Student: The target is a nucleotidyltransferase domain-containing protein from Candidatus Nanohalobium constans.

Target sequence: MSELPHRKAFEQFAEQAQKELGDSLDKLFLYGSVACDQQTEQSDVDILAVVEVTDQKEKLRDIAFEIGIQYGISFSPIVKTEKEYEEMKNTVYGREVRSTGELYV

Starting antibody Fv: VH: EVQLLESGPELVRLGASVKVSCKASGYTFTDYSMYWVKQSHGKSLEWIGYIMPSSGYTSYNQKFKGKATLTVDKSSSTAFMHLNSLTSEDSAVYYCARFNTYSSGGFGLAYWGQGTSVTVSS VL: DIVMTQAAPSVPVTPGESVSISCRSSKSLLFQYGKDALYWFLQRPGQSPQLLIYRASNRVSGVPDRFSGSGSGTAFTLRISKVEAEDVGVYYCMQLAEFPFTFGGGTKLDVK

A model of the two together, with the target as the first chain:
């Protein structure tokens, strides 16, 4: 049985993001329905990415956009700098992503 | 270097079937989806669908559901498109194509096969 | 389905002149962060399509800077400054905003 494209799309996103940002990509989480293997055709690929500097947010958004259109699915990227991540990681949202999401580096 | 090599021209009868192949090289076949595009003489390009070689997942343009079937053979890094119940409207050039990556200098369908001409005769 | 319209089926050109090719979509192709899912291709005679422009205005690596794309939302333009003999062929716009992906009808550069 073929699986929906969401996980493969995320894997491709992660590979390209690591290639383009290298060490500047601090953390990358997959969370939401895809991480729980509960996605439908209409589900987004939910990601939280932590980057070193603000300029790299746009690069990740570009990559997410292009891979999303390649598979006909939507990414919902939340991209934070390391400072912004420290400020939010212990909020309800931040704890849910860290505890239920899949970490890719 | 990424290359997509399609099978040769086909002359087929009305009502018959045809299978077009697209052999991929220069990259890991299971890492990228394969797209198929139709170009009829005097008409624009039409997207048929894509297949993910890793899982066999397919997504089709509704216009081509029931007409086209996409498959892969992972061991030979080859994608296939099967067209059934051929009519004169199926006469066209058929391309396989793949998206490039961000690090390849841009995005979009950048890699194309040379095209396979299918001619349906009565 | 999103309908892509290139109103001019051909545009006459003299080498050295500049030309603009228009493309309109039946639905906005604009996404968050100012991204338009609009792509331009050139198909030279007897060849496969060649990607020129991605996301409305970005040249693919190796495409000469005499090619430029502009526009947003539902109206887009490909400009070719100082047309050269190698630029002849049919230009297609393509939307990648939603399945099924759709192409414009094409605009042929008609060399005089």
């Amino acid at each position: 049985m073929s699986e929906l494209p969401h996980r493969k799309a995320f894997e491709q996103f992660a590979e390209q993001a690591q290639k383009e940002l290298g060490d500047s990509l601090d953390k990358l989480f997959l969370y939401g329905s895809v991480a729980c293997d509960q996605q439908t055709e209409q589900s987004d690929v939910d990601i939280l990415a932590v980057v070193e500097v603000t300029d790299q947010k746009e690069k990740l958004r570009d990559i997410a956009f292009e891979i999303g259109i390649q598979y006909g699915i939507s990414f919902s990227p939340i991209v934070k700098t390391e400072k912004e991540y420290e400020e939010m990681k212990n909020t309800v949202y931040g704890r849910e992503v860290r505890s239920t999401g899949e970490l890719y580096v | 270097e990424v290359q997509l090599l399609e099978s040769g021209p086909e002359l087929v009868r009305l009502g018959a079937s045809v299978k077009v192949s697209c052999k991929a090289s220069g990259y890991t076949f299971t890492d990228y989806s394969m797209y198929w595009v139709k170009q009829s003489h005097g008409k624009s390009l039409e997207w048929i669908g894509y297949i993910m070689p890793s899982s066999g997942y397919t997504s089709y343009n509704q216009k081509f559901k029931g007409k086209a079937t996409l498959t892969v053979d992972k061991s030979s890094s080859t994608a296939f498109m099967h067209l059934n119940s051929l009519t004169s409207e199926d006469s066209a050039v058929y391309y396989c194509a793949r998206f490039n990556t961000y690090s390849s200098g841009g995005f979009g369908l950048a890699y194309w096969g040379q095209g396979t001409s299918v001619t349906v005769s009565s | 389905d999103i309908v892509m319209t290139q109103a001019a089926p051909s545009v006459p050109v003299t080498p050295g002149e500049s030309v603009s090719i228009s493309c309109r979509s039946s639905k906005s192709l604009l996404f968050q962060y100012g991204k338009d899912a609009l792509y331009w291709f050139l198909q030279r005679p007897g060849q496969s399509p060649q990607l020129l422009i991605y996301r409305a205005s970005n040249r693919v690596s190796g495409v000469p800077d005499r090619f430029s794309g502009s526009g947003s939302g539902t109206a887009f333009t490909l400009r070719i400054s100082k047309v050269e003999a190698e630029d002849v062929g049919v230009y297609y716009c393509m939307q990648l905003a939603e399945f099924p992906f759709t192409f414009g009808g094409g605009t042929k550069l008609d060399v005089k």

Tutor: All structures and changes in binding here are predictions, not measurements.

Student: Numbering each chain sequentially, with HC or LC marking antibody residues and target residues left unmarked, what does LC F101→R do?

Tutor: This CDR-L3 phenylalanine only grazes I69 and Q70. The mutation is computed to be favorable, and the mutant becomes the current lead. Arginine hydrogen-bonds to the I69 backbone, probably supplying a donor that the ring could not.

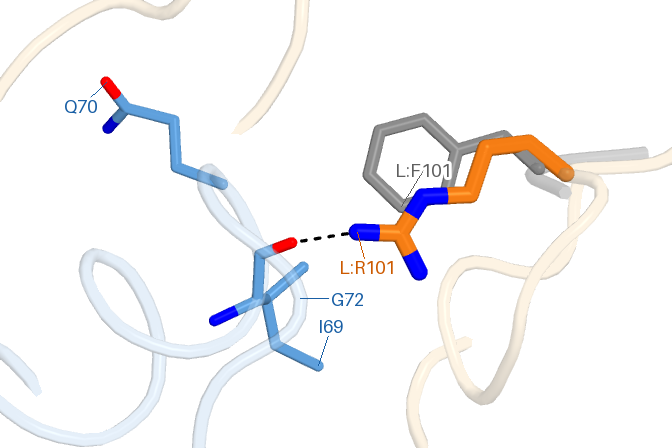
LC F101→R near I69, Q70 and G72, with the old side chain gray, the new one orange and target residues blue. In every panel, a dashed line is a polar contact in that particular model; the text follows the consensus of the predictions, so the two can differ.

Student: What about HC Y102→H + HC F107→L + LC Y39→I + LC F99→W?

Tutor: In CDR-H3, HC Y102 rests on E20, K59 and I63, and HC F107 on D62, I63 and E66. LC Y39 hydrogen-bonds to E66, and LC F99 touches G72. The set is predicted to be very damaging. Histidine bonds to E20 and E66, but the pose shifts, isoleucine makes no steady contact, and HC D31 loses its salt bridge to K8. The new bonds apparently cannot repay those losses.

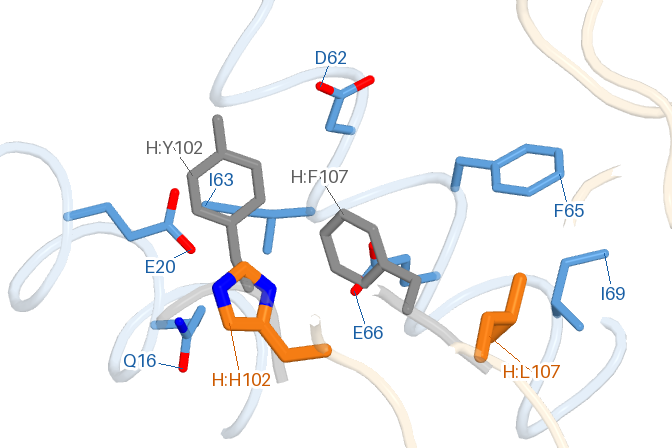
HC Y102→H + HC F107→L among Q16, E20, D62, I63, F65, E66 and I69.

Student: LC F31 in CDR-L1 lies against F65. How does LC F31→L fare?

Tutor: It is predicted to be tolerated, with no real change, so the current lead stays. Leucine also meets F65, suggesting that this contact needs a hydrophobic group but not a ring.

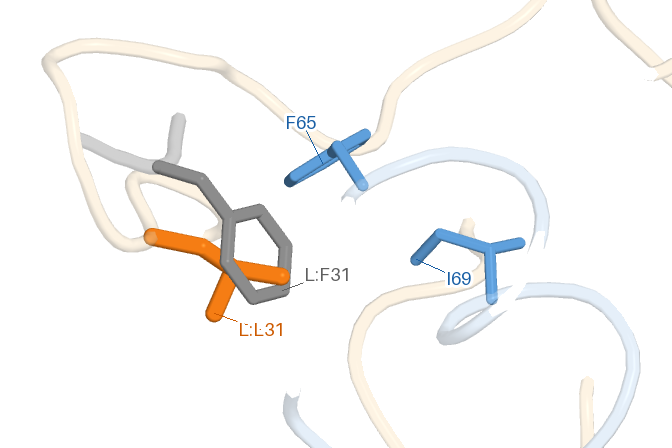
LC F31→L beside F65 and I69.

Student: And HC M52→L, in CDR-H2?

Tutor: The methionine nestles against P5, K8 and Y71. The swap is computed to be neutral and is not kept. Leucine touches the same residues, probably because it is similarly sized and nonpolar.

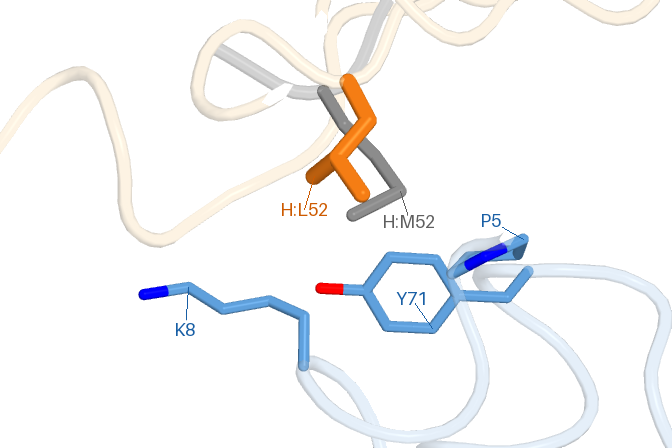
HC M52→L with P5, K8 and Y71.

Student: What happens with HC S33→R + LC R55→S?

Tutor: HC S33 in CDR-H1 brushes Q70 and Y71, while LC R55 in CDR-L2 lies on F65 and forms salt bridges with D62 and E66. The pair is computed to be strongly unfavorable. No reliable complex emerges. Serine cannot complement that acidic patch, and arginine may crowd Q70, but the effects cannot be separated.

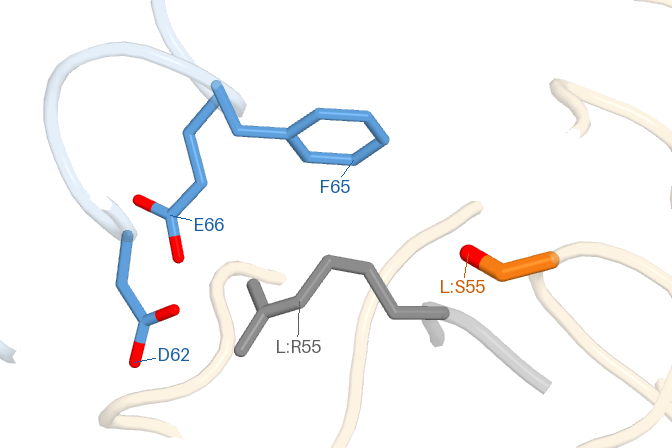
LC R55→S facing D62, F65 and E66.

Student: How about LC F99→Y + LC R101→G?

Tutor: These CDR-L3 residues touch G72 and bond to the I69 backbone, respectively. Changing both is predicted to be highly damaging. Tyrosine bonds to the backbone of I69 and Q70, but glycine loses steady contact. Removing the arginine may be the cost, and glycine could also loosen the loop.

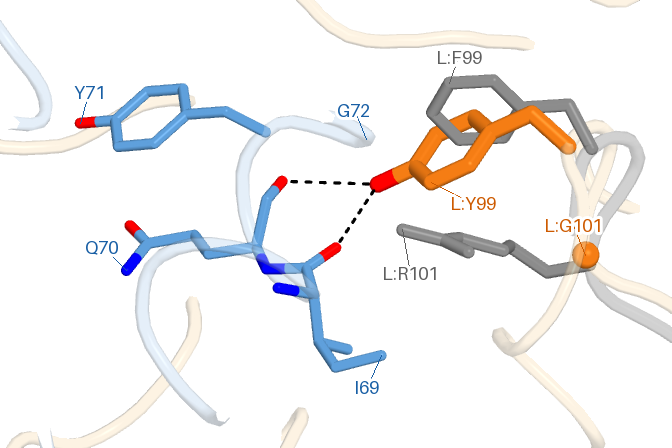
LC F99→Y + LC R101→G near I69, Q70, Y71 and G72.

Student: What of HC S33→D + HC Y50→L?

Tutor: The serine skims Q70 and Y71, and HC Y50 in CDR-H2 packs against Y71 and bonds to its backbone. This mutant is computed to be very unfavorable. Aspartate bonds to Q70, but leucine has no steady partner, the pose moves, and HC Y35 loses its bond to the Q70 backbone. The tyrosines plausibly anchor this helix end.

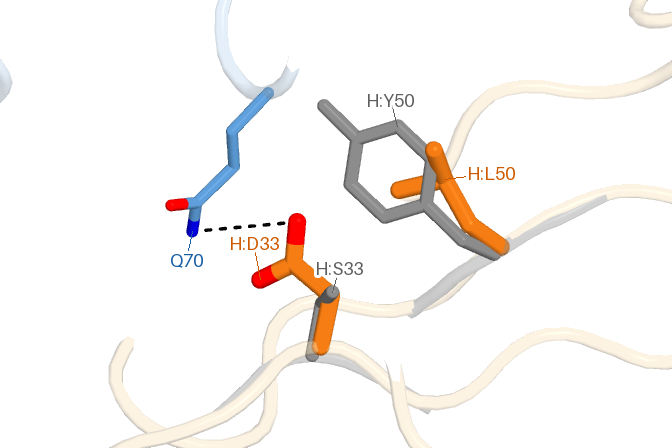
HC S33→D + HC Y50→L near Q70, with the old binder laid onto the new pose.

Student: Suppose we take HC F99→L + HC Y102→W + LC R55→S + LC L96→V?

Tutor: HC F99 contacts Q70, HC Y102 covers E20, K59 and I63, LC R55 pairs with D62 and E66, and LC L96 meets I69. The combination is predicted to be severely damaging. With no trustworthy pose to inspect, the missing salt bridges are only one suspect.

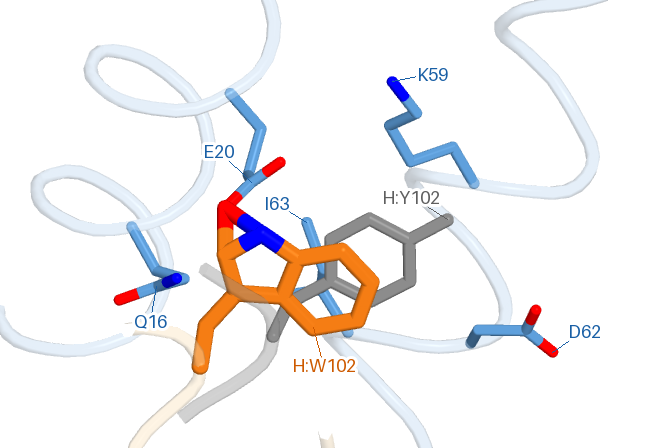
HC Y102→W amid Q16, E20, K59, D62 and I63.

Student: And HC T101→S + LC L29→V + LC F99→K + LC R101→F?

Tutor: HC T101 touches Q16, LC L29 has no steady target contact, LC F99 meets G72, and LC R101 bonds to I69. Together the mutations are computed to be highly unfavorable. The pose is too uncertain to explain why, though restoring phenylalanine at LC 101 again removes a donor.

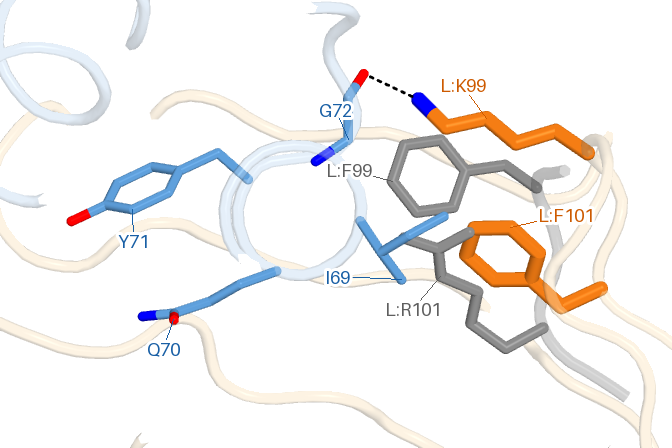
LC F99→K + LC R101→F by I69, Q70, Y71 and G72.

Student: What does HC S55→K do?

Tutor: This CDR-H2 serine only brushes M1 and E3, and its replacement is predicted to be strongly damaging. Lysine finds no steady partner. The pose shifts, HC D31 trades K8 for K19, and HC Y35 loses its bond to Q70. The local contacts do not explain so large an effect.

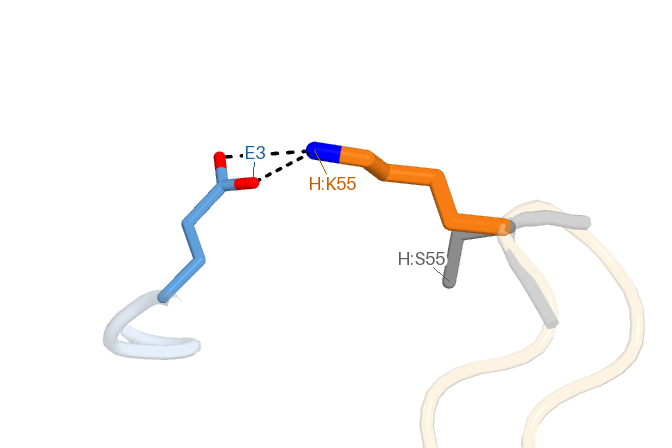
HC S55→K near E3, with the old binder laid onto the new pose.

Student: How does LC Y54→D + LC R55→N compare?

Tutor: The framework tyrosine grazes E66, and the arginine pairs with D62 and E66. The change is computed to be unfavorable. Asparagine keeps only the F65 contact, aspartate holds nothing steadily, and the pose shifts. Removing a positive charge and adding a negative one probably suits this acidic surface poorly.

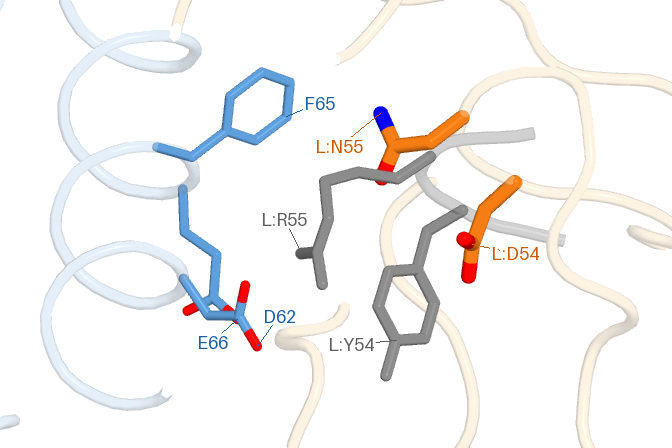
LC Y54→D + LC R55→N opposite D62, F65 and E66.

Student: What about HC S33→V + HC S55→K + HC F99→Y + LC F99→M?

Tutor: The serines lightly touch Q70 and Y71, and M1 and E3, respectively. HC F99 rests on Q70 and LC F99 on G72. The set is predicted to be advantageous, and this mutant becomes the current lead. Valine packs against Q70 and Y71, and tyrosine keeps the Q70 contact while bonding to E66. Lysine and methionine only skim the target. Better filling and the new hydroxyl are plausible reasons, though neither is isolated. The lysine's earlier penalty evidently depends on context.

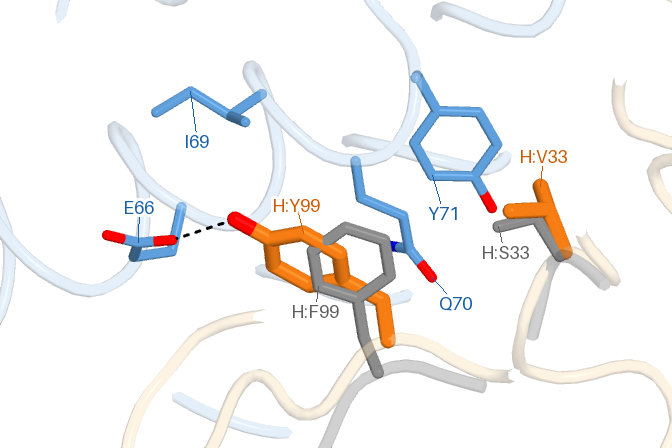
HC F99→Y + HC S33→V with E66, I69, Q70 and Y71.

Student: From there, what does HC K55→R + LC Y33→D give?

Tutor: Both are peripheral, with the lysine grazing S2 and E3, and the CDR-L1 tyrosine grazing R61 and P77. The pair is computed to be favorable and joins the current lead. Arginine lies against M1, aspartate brushes F65, and LC K35 gains packing with D62. These modest changes do not clearly explain the gain.

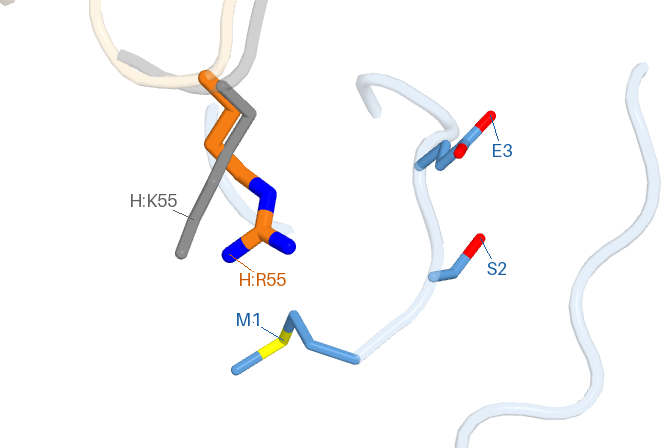
HC K55→R beside M1, S2 and E3.

Student: And HC V33→T?

Tutor: Valine packs against Q70 and Y71 and bonds to Q70 through its backbone. Threonine is predicted to be damaging, so valine stays. All those contacts persist, and a further hydrogen bond to Q70 appears. Perhaps burying a hydroxyl here costs more than that bond returns.

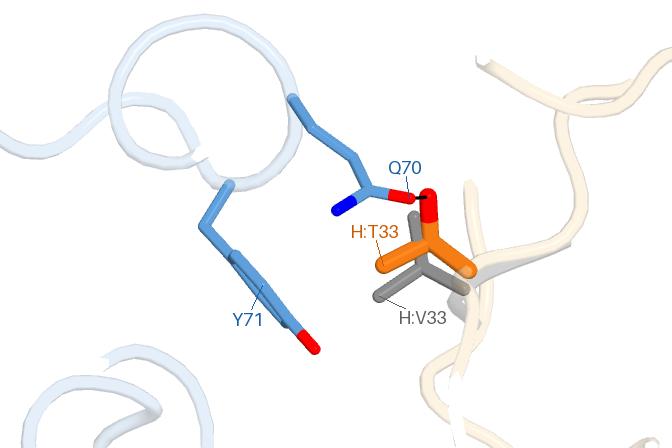
HC V33→T against Q70 and Y71.

Student: What follows from HC Y99→D + HC T101→Y?

Tutor: HC Y99 bonds to E66 and covers I69 and Q70, while HC T101 bonds to Q12 and Q16 and touches I67. The mutations are computed to be strongly unfavorable. No dependable pose results. Aspartate might repel E66, and tyrosine may not fit the threonine's space.

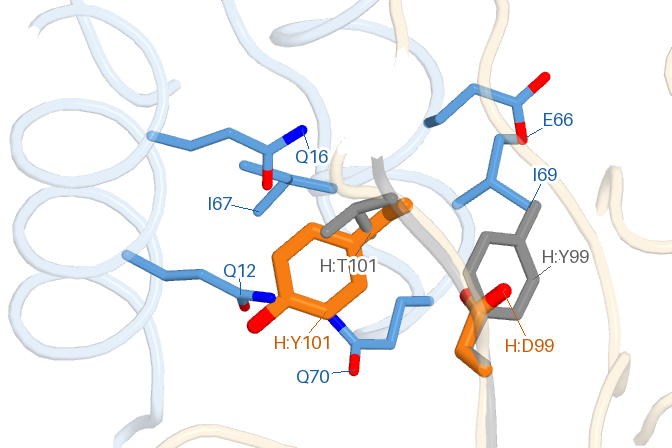
HC Y99→D + HC T101→Y among Q12, Q16, E66, I67, I69 and Q70, with the mutant laid onto the earlier design's pose.

Student: How about HC Y50→W + HC M52→V + HC Y57→I + HC T101→S?

Tutor: HC Y50 holds Y71, HC M52 meets P5, K8 and Y71, HC Y57 covers L4 and P5, and HC T101 bonds to Q12 and Q16. This mutant is predicted to be very damaging. Tryptophan bonds to the Q70 backbone, valine keeps only Y71, isoleucine moves to K8, and serine merely touches E66. Uncovering L4 and P5 and losing the glutamine bonds probably both contribute.

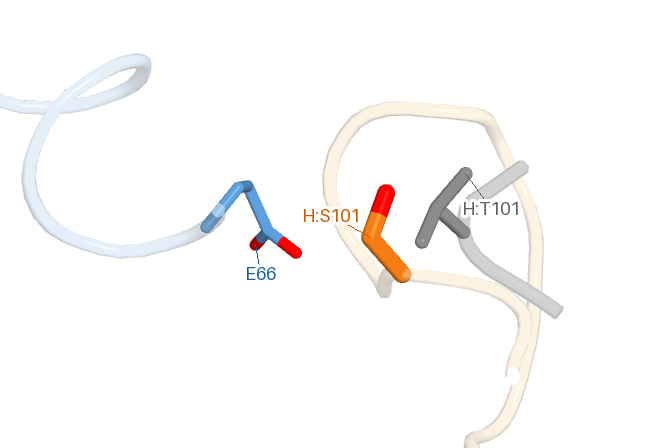
HC T101→S near E66, with the old binder laid onto the new pose.

Student: And HC Y99→V + LC Y39→F?

Tutor: Both tyrosines hydrogen-bond to E66, and HC Y99 also packs against it, I69 and Q70. The pair is computed to be highly unfavorable. Valine retains only Q70, and phenylalanine has no steady contact. Depriving the E66 carboxylate of both hydroxyls is the likely cost.

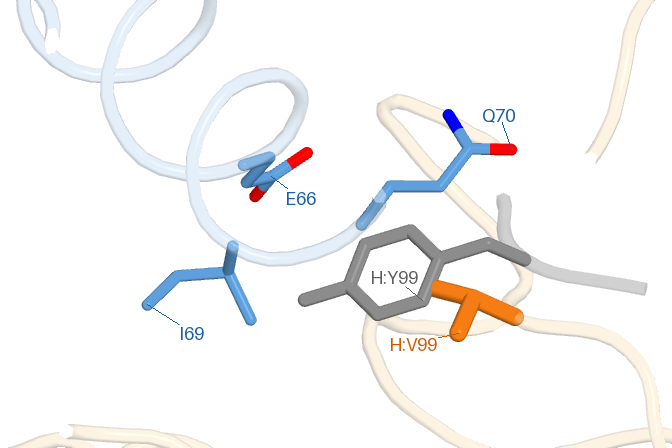
HC Y99→V by E66, I69 and Q70.

Student: Which design comes out best, and what does this target want?

Tutor: The best carries HC S33→V + HC S55→R + HC F99→Y + LC Y33→D + LC F99→M + LC F101→R. It has a confidently modelled interface and is predicted to bind far better than the start.

Final sequence: VH: EVQLLESGPELVRLGASVKVSCKASGYTFTDYVMYWVKQSHGKSLEWIGYIMPSRGYTSYNQKFKGKATLTVDKSSSTAFMHLNSLTSEDSAVYYCARYNTYSSGGFGLAYWGQGTSVTVSS VL: DIVMTQAAPSVPVTPGESVSISCRSSKSLLFQDGKDALYWFLQRPGQSPQLLIYRASNRVSGVPDRFSGSGSGTAFTLRISKVEAEDVGVYYCMQLAEMPRTFGGGTKLDVK

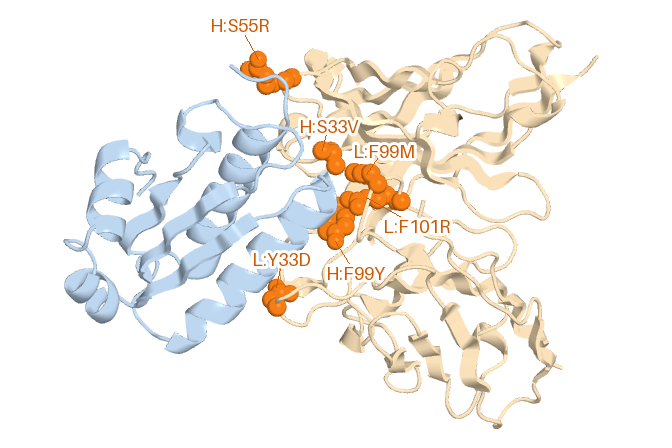
The whole final complex, with the target pale blue, the binder pale orange and side chains that differ from the start as orange spheres.

Tutor: The predictions favor meeting the acidic E58, D62 and E66 with positive charges at LC K35 and LC R55, and giving E66 hydroxyls from HC Y99 and LC Y39. The backbone from I69 to Y71 suits donors at LC R101, HC Y35 and HC Y50, with a small nonpolar HC V33 alongside. On the other helix, HC D31 pairs with K8, and the compact, polar HC T101 meets Q12 and Q16. HC M52 and HC Y57 cover the patch around P5, and LC F31 covers F65, with leucine tolerated at HC 52 or LC 31.

The predictions argue against stripping E66 of partners, removing those backbone donors, or adding a hydrogen bond at the expense of nonpolar character at HC 33. Much of this rests on combined mutations, and HC 55 shows that a residue's predicted effect can depend on what changes with it.